Variants of a minibinder against UPF0102 protein SAMN05660299_02097

The target was UPF0102 protein SAMN05660299_02097, from Bacillota.

Target sequence: MKDKELGNLGESLAVKYLRNHGYTILIKNFRTRIGEIDIIAQKNNMIIFIEVKTRISFHYGRPSEAVEYRKQYKLKKVAEGYLTQKNSWNSPCRFDVIEVMAGADKNYRIHHIKNAFIVSY

Starting binder sequence: MTKAEIEVENKIDHALDEHEDALMEILSSMQVLLRQLRHVLREGPGSKAAKARIKAIFRKMRQLIAKRPRKIREHKARMKELYGERRRARQ

All structures and effects on binding described here were computed, and none was tested by experiment.

The first mutant carried M24Y, in helix 1 of the binder. Due to this replacement, the predicted interaction was reinforced. The starting design, with Met24, could not be placed reliably on the target, whereas Tyr24 rested against the target's Arg94, Lys114 and Asn115. The ring probably gave the nonpolar parts of those side chains a surface to lie on. This mutant became the current lead.

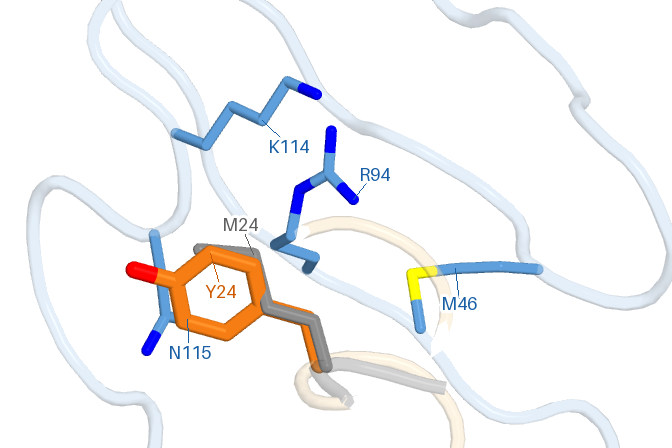
M24Y, with the old side chain in gray, the new one in orange and target residues Met46, Arg94, Lys114 and Asn115 in blue. Throughout, dashed lines are the polar contacts of just the one model drawn; some don't hold up in repeat predictions, and the text doesn't count them.

After E25K and R38E were made together, the binder showed a large loss in predicted affinity relative to the current lead. Glu25 had lain against the target's Met46, and Arg38 had grazed its Tyr121. With both charges reversed, the model found no dependable binding position. The damage could not be assigned to either replacement alone, and neither was kept.

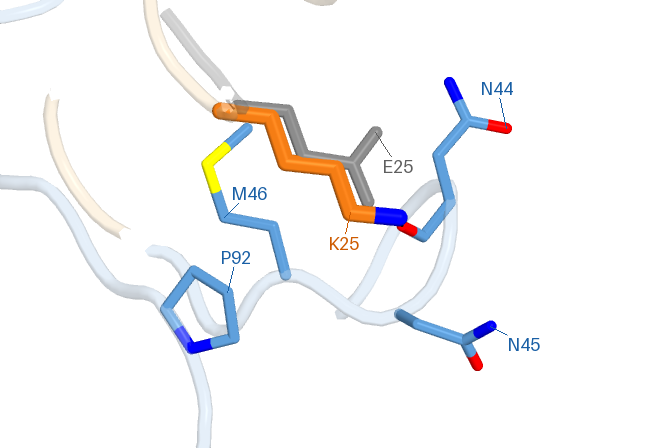
E25K with target residues Asn44, Asn45, Met46 and Pro92.

Modeled engagement of the target by the V32I mutant waned sharply. Val32, further along helix 1, had sat against Asn90 in a target loop, and with isoleucine the binder's placement became uncertain. Isoleucine is only a methylene group larger, which suggested that there was little spare room beside this loop.

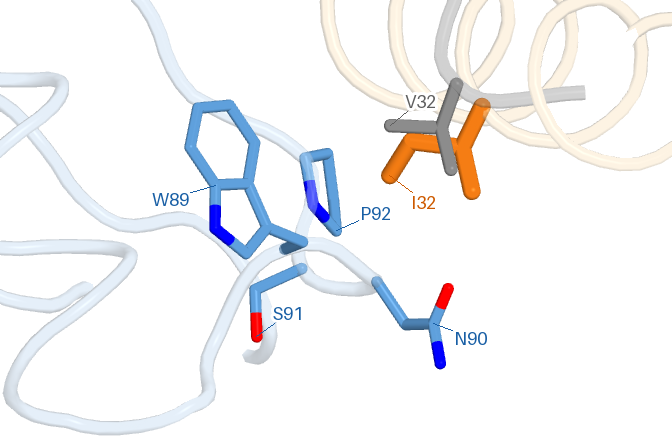
V32I with target residues Trp89, Asn90, Ser91 and Pro92.

Due to Q36F, one helical turn further on, the computed interaction was severely undermined. The binder's Gln36 had formed a hydrogen bond to the target's Asn90, and the mutant had no well-defined position on the target. A phenyl ring cannot replace the hydrogen bonding of an amide, and its bulk may have added to the cost.

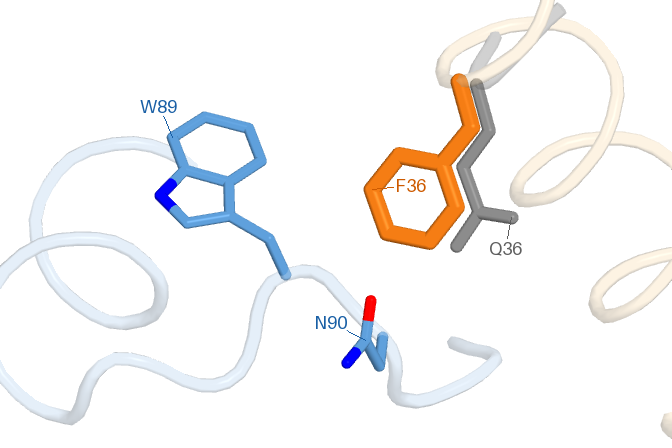
Q36F with target residues Trp89 and Asn90.

After the paired replacements V32H and R35Y, predicted affinity fell far below that of the current lead. Val32 had touched the target's Asn90, while Arg35 had hydrogen-bonded to the backbone of its Trp89 and lain against Trp89 and Tyr121. No reliable complex emerged for the mutant. The new rings may have fitted the loop poorly, though their separate effects were unknown.

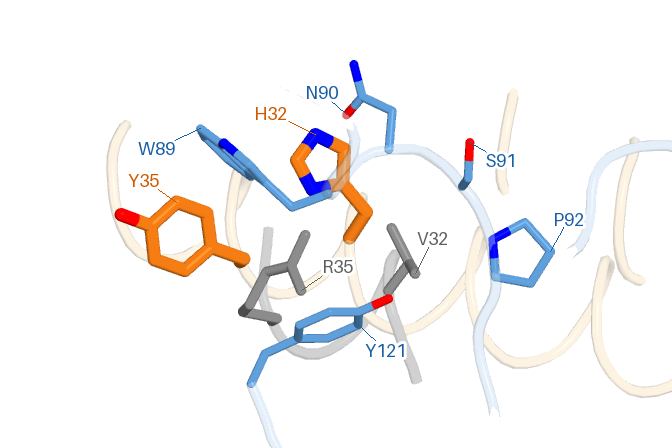
V32H and R35Y with target residues Trp89, Asn90, Ser91, Pro92 and Tyr121.

Engagement by the E20R mutant was predicted to weaken greatly. The binder's Glu20 had leaned on the target's Lys114 and formed a salt bridge with it, but with arginine the binder no longer docked convincingly. A positive charge beside that lysine probably turned attraction into repulsion. The current lead still carried only M24Y.

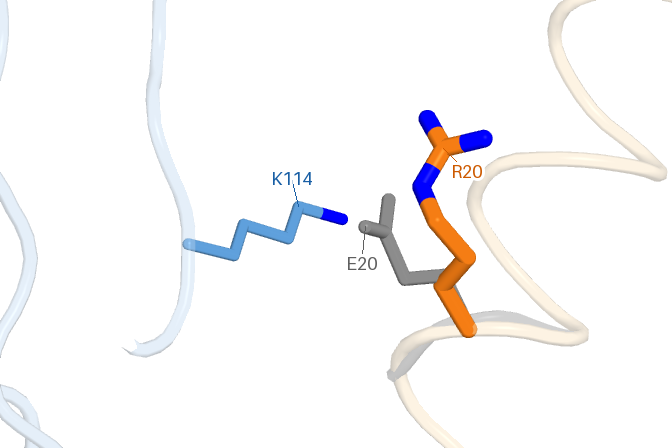
E20R, laid onto the earlier design's pose, with target residue Lys114.

Due to Y24L, the modeled interaction was strengthened. Leu24 met the same target residues as the tyrosine had, Arg94, Lys114 and Asn115, and the binder's Ser28 gained contact with the target's Met46. A compact, branched hydrophobic side chain may have let the helix settle better than either the large ring or the flexible methionine. Leu24 was carried forward in the current lead.

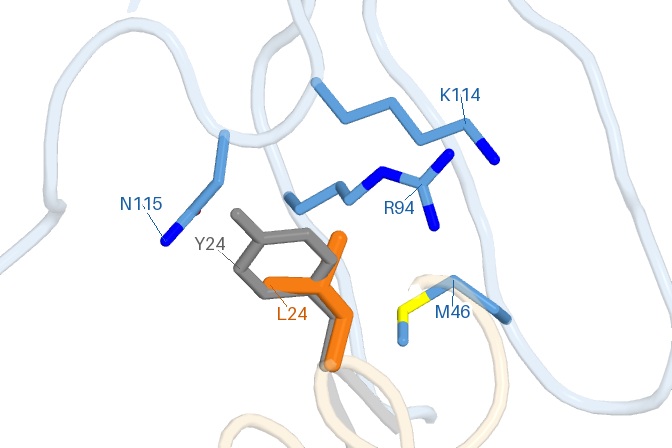
Y24L with target residues Met46, Arg94, Lys114 and Asn115.

After E25D, the binder showed a loss in predicted affinity relative to the current lead. Both Glu25 and Asp25 lay against the target's Met46, so the contacts did not explain the difference. Since the charge was preserved, the longer reach of glutamate may have mattered, and Glu25 stayed.

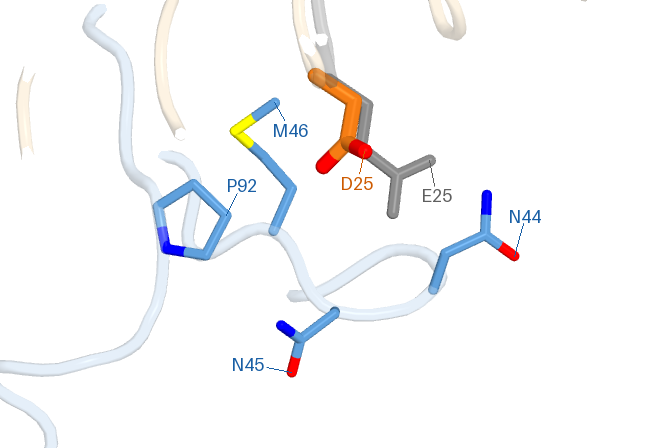
E25D with target residues Asn44, Asn45, Met46 and Pro92.

Computed engagement of the target by the R38L mutant waned. In the current lead, Arg38 formed a hydrogen bond to the backbone of Tyr121, the last residue of the target sequence. Leu38 only brushed that tyrosine. Its shorter side chain has no hydrogen-bond donor, which probably accounted for the decline.

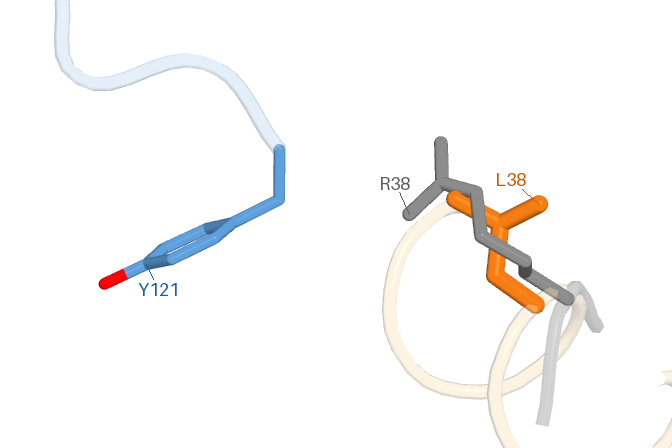
R38L with target residue Tyr121.

Due to L27S and V32H together, the predicted interaction was badly undermined. Leu27 had made glancing contact with the target's Asn115, and Ser27 made no lasting contact at all. His32 reached more of the target than valine had, hydrogen-bonding to the backbone of Trp89 and Asn90 and touching Asn90, Ser91 and Pro92. Elsewhere, however, the binder lost the salt bridge from its Asp21 to Arg94, the packing of its Ser28 against Pro92 and the hydrogen bond from its Arg35 to the Trp89 backbone. The local gains may have come at the price of a shifted helix, although neither replacement was tested alone.

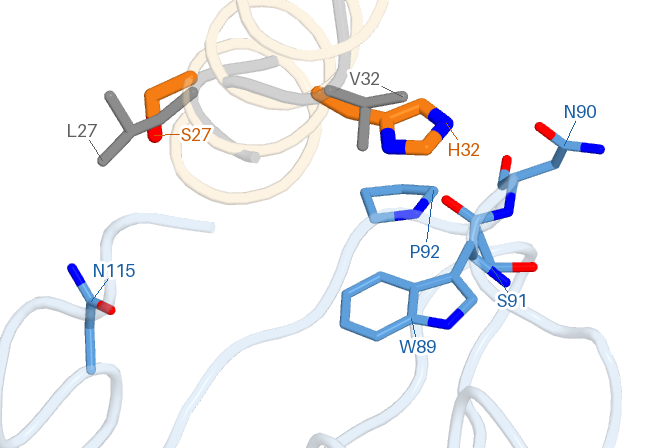
V32H and L27S with target residues Trp89, Asn90, Ser91, Pro92 and Asn115.

After E20Q, the binder was roughly level in predicted affinity with the current lead. Glu20 lay against the target's Lys114 without a salt bridge in that design, and Gln20 did the same. Taken with E20R, this suggested that the position tolerated a neutral side chain of similar shape much better than a longer, positive one. Glu20 was retained.

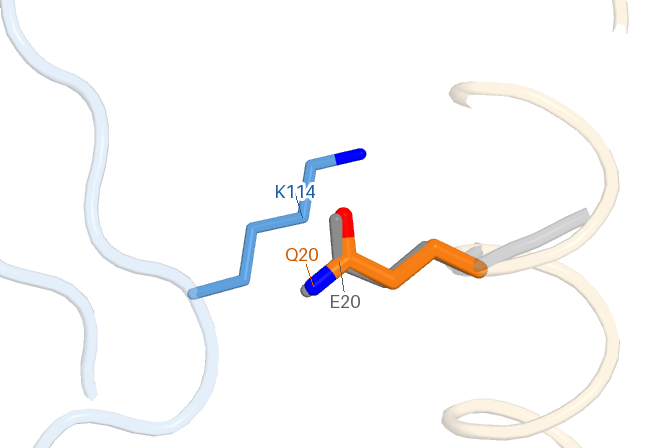
E20Q with target residue Lys114.

Modeled engagement by the S28Q mutant intensified. Ser28 had touched the target's Met46 and Pro92 and hydrogen-bonded to the backbone of Cys93. Gln28 gave up that bond but formed one to the target's Asn115, while fitting against Met46, Pro92, Cys93 and Arg94. The binder's Glu18 also gained a salt bridge to the target's Lys43. Glutamine apparently filled more of the site while still offering a polar tip, and it joined Leu24 in the current lead.

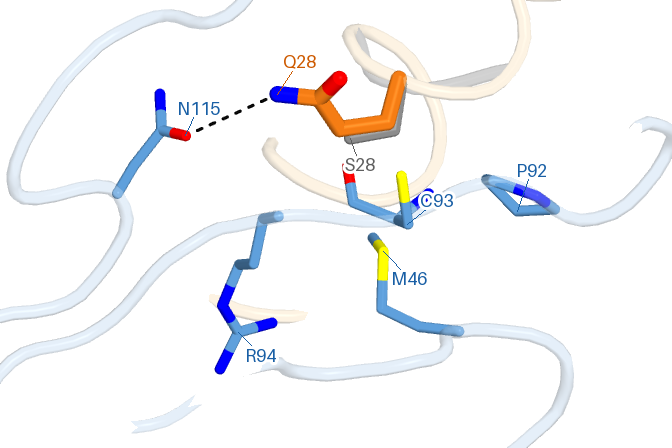
S28Q with target residues Met46, Pro92, Cys93, Arg94 and Asn115.

Due to Q28I, the computed interaction was weakened. Ile28 still met the target's Met46, Pro92 and Arg94, but lacked the Cys93 contact and the hydrogen bond to Asn115. The binder's Val32 and Arg35 also lost their packing against the target's Asn90 and Trp89, respectively. Branched hydrophobic bulk seemed a poor substitute for a flexible amide here, and Gln28 stayed.

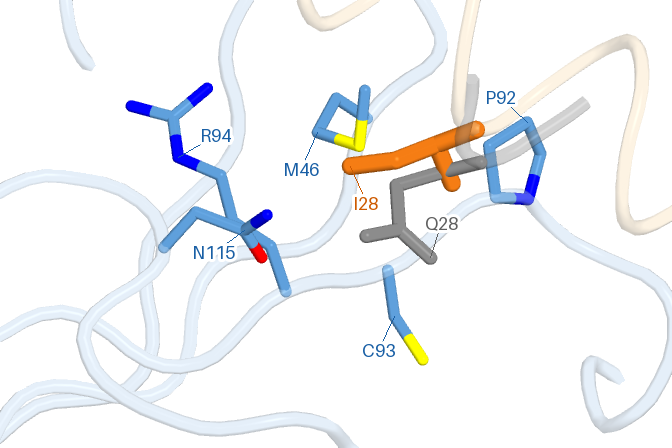
Q28I with target residues Met46, Pro92, Cys93, Arg94 and Asn115.

After D17S and E18D, the binder showed a gain in predicted affinity over the current lead. Asp17 had formed salt bridges with the target's Lys43 and Lys114, whereas Ser17 hydrogen-bonded to Lys114 through both backbone and side chain. Asp18 preserved the salt bridge that Glu18 had made with Lys43. Nearby, the binder's Asp13 gained a hydrogen bond to the target's His21, its His14 came against the same histidine, and its Asp21 gained a hydrogen bond to the target's Tyr23. Shorter side chains may have let this end of the helix draw closer. The credit belonged to the pair, and both were carried forward.

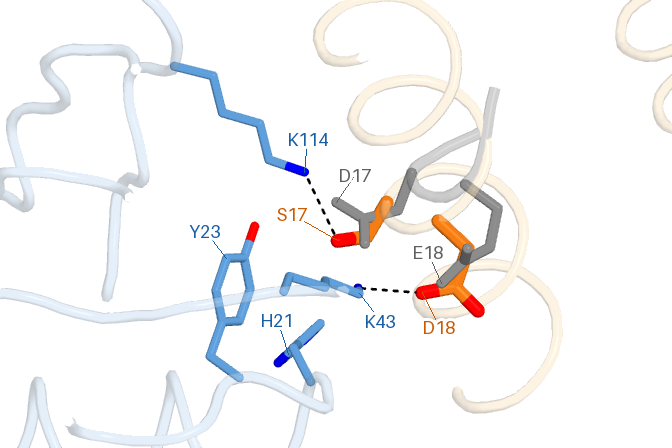
D17S and E18D with target residues His21, Tyr23, Lys43 and Lys114.

When V32I was made again, now in the current lead, predicted engagement waned. Ile32 touched the target's Asn90 just as valine had. The binder's Glu25 gained contact with the target's Asn45, while its Asp21 lost packing against Lys114, hinting that the extra bulk nudged the helix. The penalty was milder than in the earlier background, but valine was again preferred.

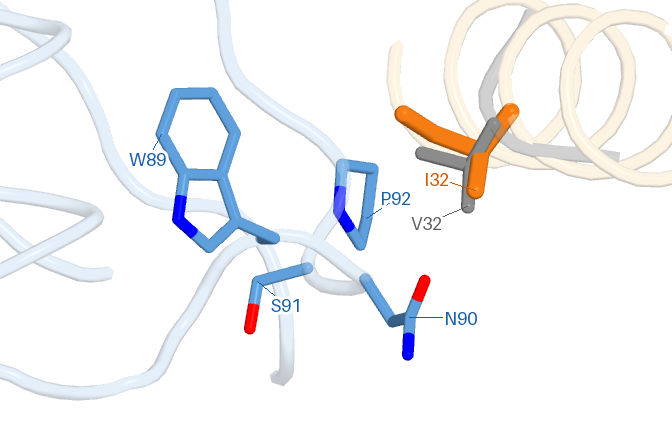
V32I with target residues Trp89, Asn90, Ser91 and Pro92.

Due to D21Y, the modeled interaction was severely undermined. The binder's Asp21 had formed salt bridges with the target's Lys43, Arg94 and Lys114, nestled against both lysines and hydrogen-bonded to Tyr23. With tyrosine, the binder could not be positioned with any certainty. A bulky neutral ring probably crowded this basic cluster and deprived it of its central counter-charge, and the replacement was dropped.

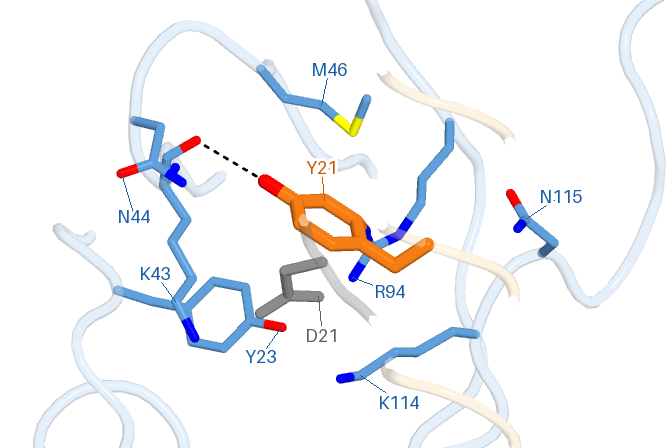
D21Y with target residues Tyr23, Lys43, Asn44, Met46, Arg94, Lys114 and Asn115.

The best design overall carried D17S, E18D, M24L and S28Q relative to the start. It was predicted to bind far better than the starting design, and its interface was modeled with confidence.

Final binder sequence: MTKAEIEVENKIDHALSDHEDALLEILQSMQVLLRQLRHVLREGPGSKAAKARIKAIFRKMRQLIAKRPRKIREHKARMKELYGERRRARQ

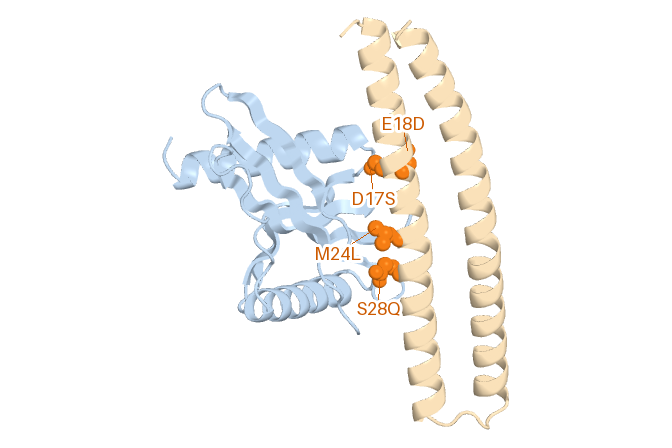
The whole final complex, with the target in pale blue, the binder in pale orange and the side chains that differ from the start as orange spheres.

The predictions favored a binder that presented one face of helix 1, with acidic side chains toward the target's Lys43, Arg94 and Lys114. The binder's Asp21 lay at the center of that cluster, supported by Asp18 and Glu20, although glutamine served about equally at position 20. Ser17 and Asp18 were favored as a pair. Beside them, the binder's Asp13 and His14 reached the target helix bearing Asn20 and His21, but neither was varied.

In the middle of the interface, the models preferred a medium-sized hydrophobic leucine at binder position 24, glutamate over aspartate at 25, and a glutamine at 28 that could both pack and hydrogen-bond to the target's Asn115. Toward the target's Trp89 and Asn90 loop and its terminal Tyr121, they favored a small valine at binder position 32 and long hydrogen-bonding side chains in Gln36 and Arg38. The same probably held for Arg35, which was only changed as part of a pair.

The predictions argued against a positive charge at binder position 20, an aromatic ring at 21 or 36, extra bulk at 32, and purely hydrophobic side chains at 28 or 38. They also disfavored reversing the charges at 25 and 38 together, and gaining contacts at the loop at the expense of those along the rest of the helix.